# Substitutions in a minibinder against an IrrE N-terminal-like domain-containing protein

The target is an IrrE N-terminal-like domain-containing protein from Candidatus Saccharibacteria.

Target sequence (possibly a single domain of the protein): MTSLIDRLRHDYPQFVFCPGQTAHWAPDGRTIYYDRDDLTTLHELGHALLGHDTYRQDAELLQIERQAWLKAQQIAPHYGLSISDEVIEQALDSYRDWLHARSICPKCGQTGWQSRVDLTYTCPNCGSHWTANSAKRTTLRRYLVNRSKDQ

Starting binder sequence: MKKKGLLKFLKEILKEVSSFNSEKKLEEAFFKFITAAYGIDGKSKKYRRSVDSVLQKFEDYPSPSSEEERIKALKSILSELLKLLIKYLNR

Predicted structure:
Amino acid sequence: MTSLIDRLRHDYPQFVFCPGQTAHWAPDGRTIYYDRDDLTTLHELGHALLGHDTYRQDAELLQIERQAWLKAQQIAPHYGLSISDEVIEQALDSYRDWLHARSICPKCGQTGWQSRVDLTYTCPNCGSHWTANSAKRTTLRRYLVNRSKDQ
Amino acid sequence: MKKKGLLKFLKEILKEVSSFNSEKKLEEAFFKFITAAYGIDGKSKKYRRSVDSVLQKFEDYPSPSSEEERIKALKSILSELLKLLIKYLNR
């Protein structure tokens, strides 16, 4: 029985497929790192086919992840696999939780928004500005920014 | 001087959406408020899926051919987002 990876290498010779501890797409080397989960492997192929690279604003990450899952869902039947909408929603929930936590004002607890231009968060209730650490996998830290609050 | 909360800004922007004439500014506004949308309610799956539906419409809009059509589509999408946010903030 031909493995999924063998089939993917045949169908997508433009990409390098390497085993990894976690599945991810590495655009610099056009490399798909795969794990034992066929669905996450297809998800990373989705990133590769869509040419995903970097993002700037936090909401763009959710958009990128959503598109990669939708692409994988489109491809999966060719390989005898299926990706349900519920699998996609569960995978995206962690990114939604991440966005929610980052948007909460560290001073007053109300919802803020992020500028696409300078990437800082602003609370419209109290006027605070903050940035947040970049890594989804680390403890969330928010750093108040010294700015005028008279606007 | 402190500004009032998100609800006041959303209502003000909703009144002004029809006068926007820049695709870039409409996209900037959309991403600003989609970030806020995901911050409003961390637990409601129904709300989150409503926000996702608006994001999907934004992702699909680049298909139209003319700048005028893209601007009209973006105005509609941004208005839908603002109305969704106003609805949930008032519940």
């Amino acid at each position: 029985m031909t493995s999924l990876i063998d089939r993917l290498r045949h169908d997508y010779p433009q990409f390098v497929f390497c085993p990894g501890q976690t599945a991810h797409w590495a655009p610099d080397g056009r490399t798909i790192y795969y794990d034992r989960d066929d669905l996450t492997t297809l998800h990373e192929l989705g990133h590769a086919l869509l040419g995903h690279d970097t993002y700037r604003q936090d909401a763009e990450l959710l958009q990128i992840e959503r598109q990669a899952w939708l692409k994988a869902q489109q491809i999966a039947p060719h390989y005898g696999l299926s990706i349900s909408d519920e699998v996609i929603e569960q995978a995206l929930d962690s990114y939604r939780d991440w966005l929610h936590a980052r948007s909460i004002c560290p001073k007053c607890g109300q919802t803020g928004w992020q500028s696409r231009v300078d990437l800082t968060y602003t609370c419209p209730n109290c006027g605070s500005h903050w940035t947040a650490n970049s890594a989804k996998r680390t403890t969330l830290r928010r750093y108040l920014v010294n700015r005028s609050k008279d606007q | 001087m402190k500004k009032k909360g998100l609800l006041k800004f959303l209502k003000e922007i909703l009144k002004e959406v029809s006068s926007f004439n820049s695709e870039k500014k409409l996209e900037e506004a959309f991403f600003k408020f989609i970030t806020a949308a995901y911050g409003i309610d961390g637990k409601s799956k129904k709300y989150r899926r409503s926000v996702d539906s608006v994001l999907q419409k934004f992702e699909d809009y680049p298909s139209p051919s003319s700048e005028e059509e893209r601007i009209k589509a973006l105005k509609s999408i941004l208005s839908e987002l603002l109305k969704l946010l106003i609805k949930y903030l008032n519940r």

All structures and effects on binding described here come from computation, not from experiment.

## Round 1: K45R

K45R changes a lysine in binder helix 3 that only grazes target D93. The substitution is predicted to be beneficial, and the variant becomes the incumbent. R45 forms a salt bridge with target E86. The longer reach and broad guanidinium group of arginine probably let it engage a carboxylate that lysine leaves unpaired.

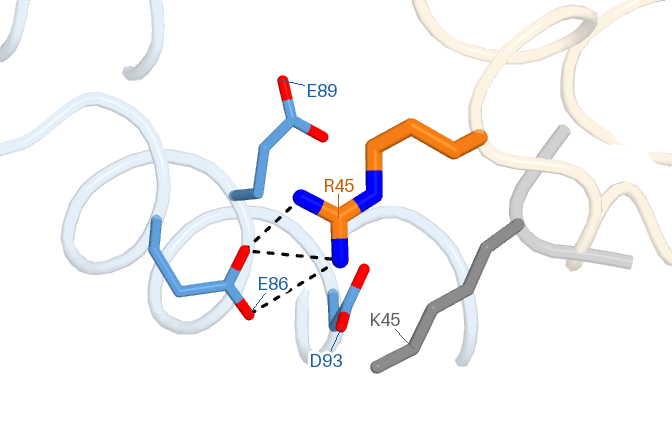
K45R, with the old side chain in gray, the new one in orange, and target E86, E89 and D93 in blue. Throughout, dashed lines are the polar contacts of just the one model drawn; the text follows the consensus of the predictions, so the two can differ.

## Round 2: K3D

K3D reverses the charge of a loop residue near the binder's N-terminus, where lysine makes only marginal contact with target Q110. The variant scores far above the incumbent and replaces it, carrying K3D/K45R forward.

D3 hydrogen bonds through its backbone to target Q110, bonds to both the backbone and side chain of target T111, and rests against that threonine. Elsewhere, binder L6 and A36 gain contacts with target T111 and W113, respectively, and the backbone of binder Y38 bonds to target H100. A short hydrogen-bond acceptor seems well suited to fastening these two loops together, which may also settle the neighboring helices.

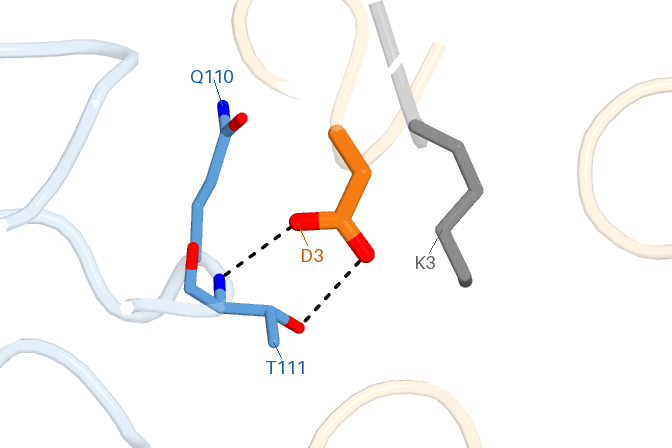
K3D beside target Q110 and T111.

## Round 3: F31I

In binder helix 2, F31 lies against target Q57, E60, Q63 and R116, and its backbone hydrogen bonds to Q57. Replacing it through F31I is predicted to be deleterious, so phenylalanine stays. I31 touches only Q57 and lacks the backbone bond. The compact, β-branched isoleucine probably cannot span the surface that the flat ring covers.

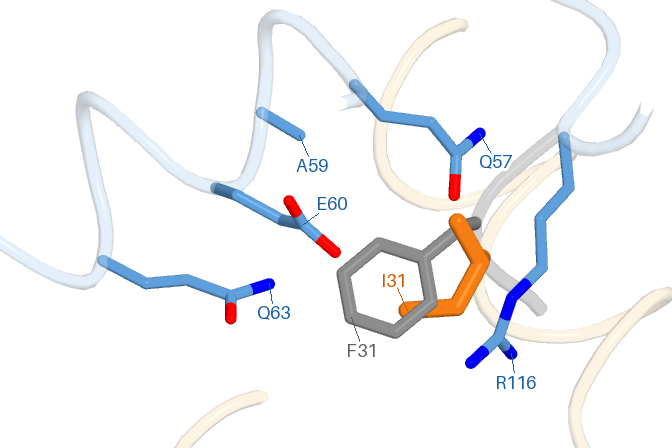
F31I with target Q57, A59, E60, Q63 and R116.

## Round 4: I40N

I40N places an amide in the binder loop after helix 2, where isoleucine just brushes target T111. This design scores below the incumbent and is set aside. N40 has only a glancing contact with target H100. The backbone of binder K4 gains a bond to target Q110, while binder K2, E28 and A36 lose their contacts with target Q110, V117 and W113, respectively. Neither side chain does much at the interface, so local contacts do not explain the result.

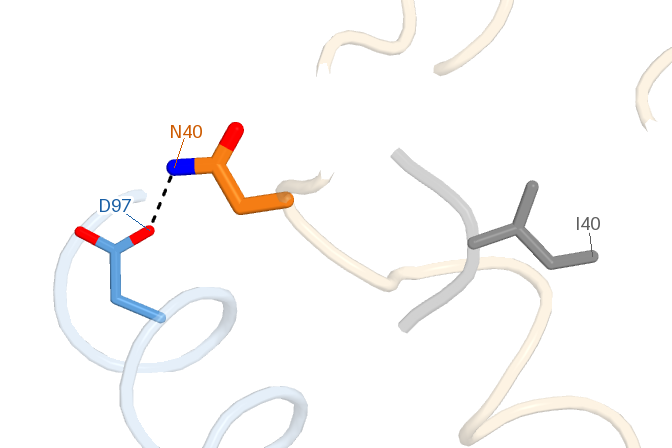
I40N near target D97, with the previous binder superimposed on the new pose.

## Round 5: L55Y

L55Y introduces an aromatic ring into binder helix 3, in place of a leucine that contacts target Q63. The predicted effect is neutral, and the incumbent is retained. Y55 keeps the Q63 contact and also reaches target A59. Other contacts both appear and disappear across the interface, so gains and losses may cancel.

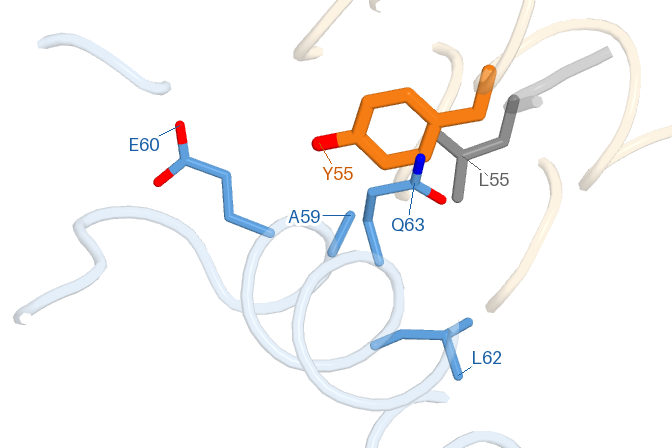
L55Y alongside target A59, E60, L62 and Q63.

## Round 6: A36F

A36F enlarges a residue of binder helix 2 whose methyl group sits against target W113. The variant scores far below the incumbent and is discarded. F36 contacts target T111 as well as W113, but binder D3 loses its hydrogen bonds to target Q110 and to the T111 backbone. The ring probably crowds this target loop, adding contact at the expense of the polar network around D3.

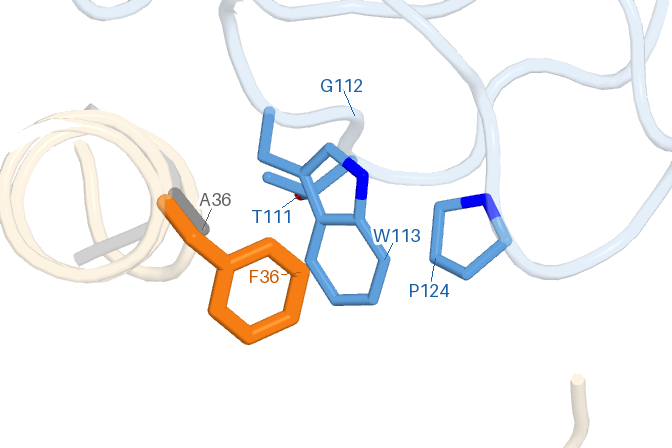
A36F with target T111, G112, W113 and P124.

## Round 7: F33W

Binder F33, in helix 2, also leans on target W113, and F33W exchanges its ring for a larger one. This substitution is predicted to be strongly deleterious and is not kept. W33 still contacts W113 but finds no new partner, and binder K2, E28 and A36 lose contacts. The indole may fit poorly in the available space, although the same losses accompany the milder penalty of I40N and so do not account for the size of this one.

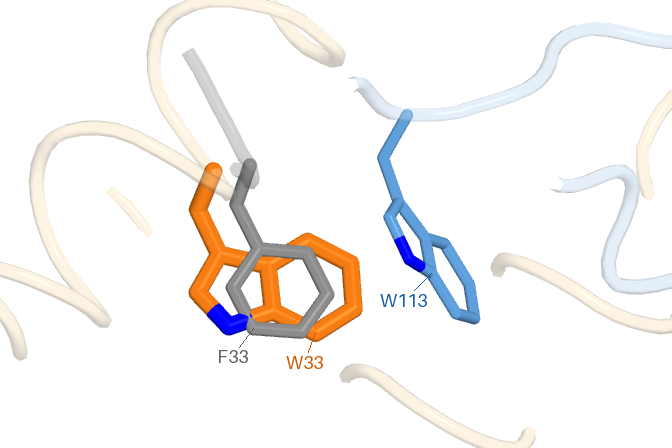
F33W next to target W113.

## Round 8: K32S

K32S shortens a lysine in binder helix 2 that lies against target W113. The result scores below the incumbent, which keeps its lysine. S32 still touches W113 and adds a hydrogen bond to the backbone of target Q114, while binder K2 loses contact with target Q110. The new bond may not compensate for removing methylene groups that can cover the indole.

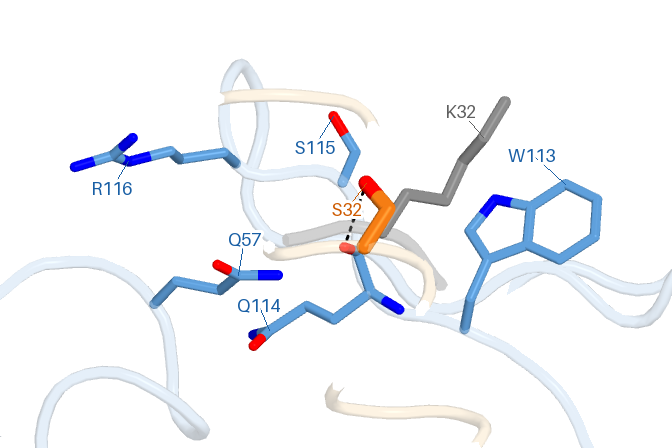
K32S with target Q57 and the segment from W113 to R116.

## Round 9: D3Y

D3Y replaces the binder loop aspartate that hydrogen bonds to target Q110 and T111. A strongly deleterious effect is predicted, and D3 is retained. Y3 scarcely meets either residue, all the hydrogen bonds from this position disappear, and binder L6 parts from T111. Since lysine and tyrosine both fare much worse than aspartate, the site appears to reward a short acceptor over length or bulk.

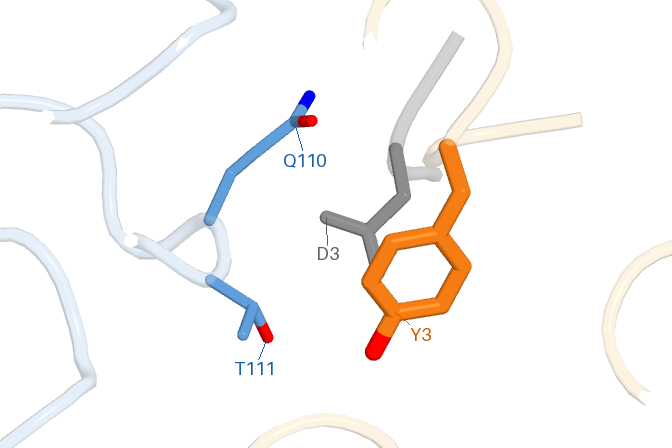
D3Y beside target Q110 and T111.

## Round 10: R48L

R48L removes a charge from binder helix 3, where arginine forms salt bridges with target D93 and D97 and rests against the like-charged target R96. The variant scores about level with the incumbent and is not adopted. L48 keeps only the contact with R96. Relief of repulsion may offset the lost salt bridges, or those pairs may contribute little in the first place.

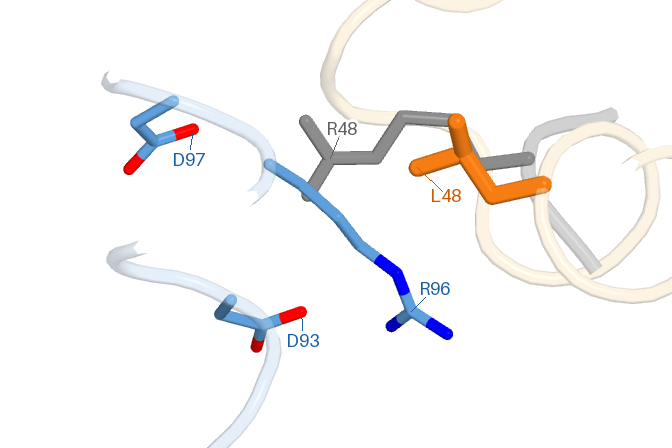
R48L with target D93, R96 and D97.

## Round 11: Q56E

In the incumbent, Q56 of binder helix 3 contacts target R66, and Q56E gives it a negative charge with little change in shape. The substitution is predicted to be neutral, so glutamine remains. E56 preserves the contact and adds a salt bridge to R66. The cost of stripping water from the carboxylate may cancel the benefit of pairing it.

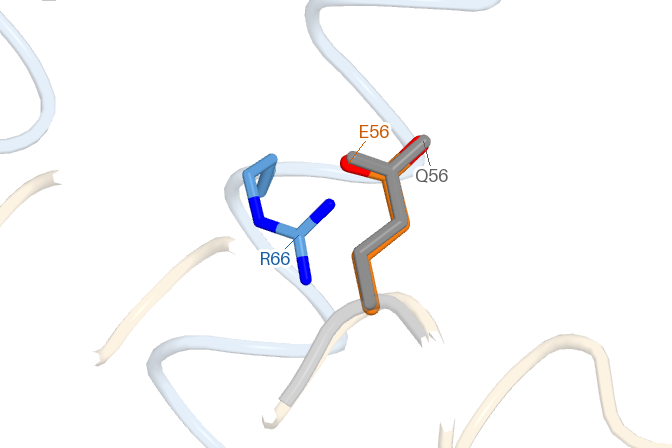
Q56E next to target R66.

## Round 12: F9L

F9L replaces a ring in binder helix 1 that abuts target W113. The variant scores below the incumbent and is dropped. L9 only skims target W113 and P124, and binder L6, F33 and A36 all lose contact with W113. A large aromatic side chain here probably helps organize the whole nonpolar cluster around that tryptophan.

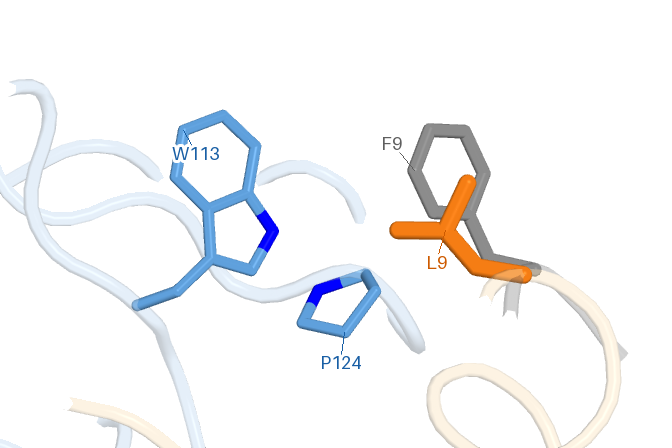
F9L with target W113 and P124.

## Round 13: T35S/L55H

T35S/L55H alters two binder helices at once. T35, in helix 2, contacts target Q114 and hydrogen bonds to its backbone, while L55, in helix 3, touches target Q63. Together the substitutions are predicted to be beneficial, and both join K3D/K45R in the new incumbent.

S35 preserves the interactions with Q114 and also meets target W113, and H55 stays against Q63. Binder Y38 gains contact with target A59, and binder Q56 gains hydrogen bonds to target Q63 and Q67, although the binder's N-terminal region loses some contact with target Q110 and T111. Removing the threonine methyl may let helix 2 sit closer, and histidine may suit its polar neighbor, but neither substitution is tested alone and the credit cannot be divided.

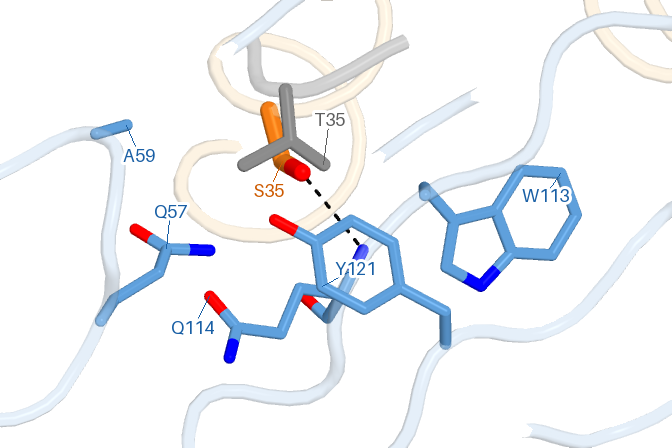
T35S with target Q57, A59, W113, Q114 and Y121.

## Round 14: S35K

S35K puts a long, charged side chain into binder helix 2, where serine contacts target W113 and Q114 and bonds to the Q114 backbone. This design scores far below the incumbent, and serine is kept. K35 touches Q114 without the hydrogen bond and no longer meets W113. Bonds from binder F31 to target Q57 and from binder Q56 to target Q63 and R66 also vanish. The site accommodates the small hydroxyl side chains of serine and threonine, whereas lysine probably pries the surfaces apart.

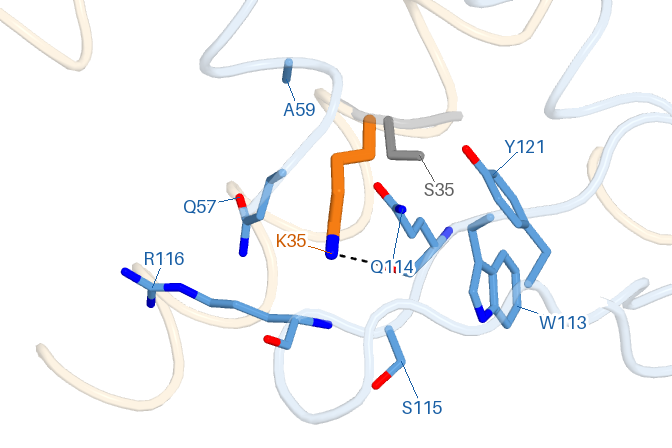
S35K among target Q57, A59, W113, Q114, R116 and Y121.

## Round 15: F9W

F9W enlarges the ring in binder helix 1 that contacts target W113. The prediction is neutral, leaving the incumbent in place. W9 reaches both W113 and target P124, while binder L6 loses its contact with W113, perhaps an even trade. Taken with F9L, this suggests that the position needs an aromatic ring but gains little from a bigger one.

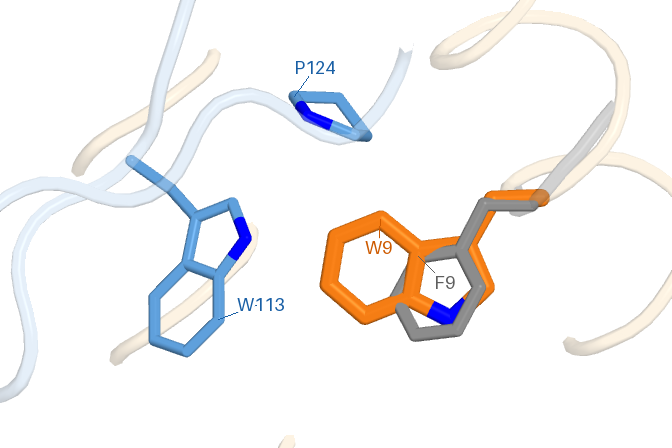
F9W with target W113 and P124.

## Round 16: I40S

I40S shrinks a binder loop residue that now lies at the very edge of contact with target H100 and T111. The variant scores about the same as the incumbent and is not carried forward. S40 is similarly peripheral to both residues. Hydrophobic bulk thus seems unnecessary here, and the penalty for I40N may be particular to asparagine or to the earlier design in which it is tested.

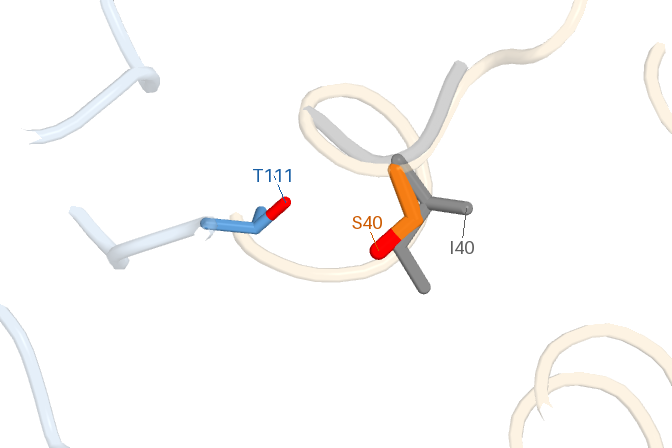
I40S near target T111.

## Round 17: K32P

K32P introduces proline into binder helix 2, replacing the lysine that lies against target W113. It is predicted to be neutral, and the incumbent stands. P32 maintains the W113 contact, while binder Q56 loses its bond to target Q67. Proline often disrupts helices, but here its ring may supply the aliphatic surface that lysine offers and serine lacks. The positive charge appears dispensable.

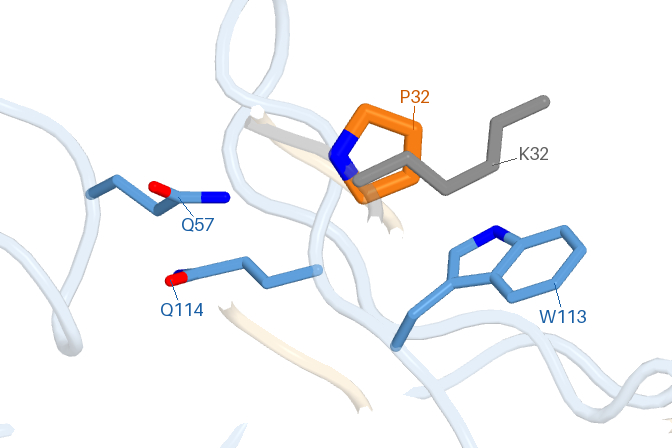
K32P with target Q57, W113 and Q114.

## Final design

The best design is the incumbent from round 13, K3D/T35S/K45R/L55H. It scores far above the starting binder, and its interface is predicted with confidence.

Final binder sequence: MKDKGLLKFLKEILKEVSSFNSEKKLEEAFFKFISAAYGIDGKSRKYRRSVDSVHQKFEDYPSPSSEEERIKALKSILSELLKLLIKYLNR

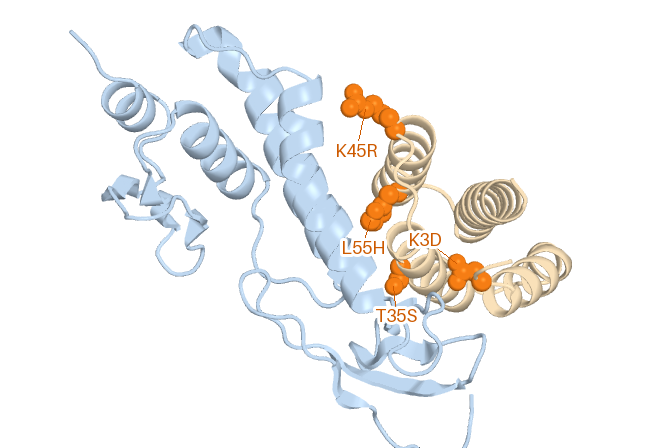
The final complex, with the target in pale blue, the binder in pale orange, and the side chains of K3D/T35S/K45R/L55H as orange spheres.

## What the predictions favor

The predicted interface depends most clearly on the target stretch from Q110 to Q114. At binder position 3, the predictions favor aspartate, which hydrogen bonds to target Q110 and T111. Around target W113, they favor an aromatic ring at binder position 9, aliphatic surface at 32, phenylalanine over tryptophan at 33, and alanine over phenylalanine at 36. A small hydroxyl side chain at binder position 35 supplies a bond to the backbone of target Q114.

Beyond this stretch, the models prefer phenylalanine at binder position 31, near target Q57 and R116, and arginine at 45, paired with target E86. Salt bridges are not uniformly valuable, since removing them at binder position 48 or adding one at 56 is predicted to be neutral. Binder position 55 accepts several side chains, with histidine tested only alongside S35.

The changes most strongly disfavored are added bulk at binder positions 33, 35 and 36, and lysine or tyrosine at 3. The predictions also argue against losing the rings at binder positions 9 and 31, and against serine at 32 or asparagine at 40.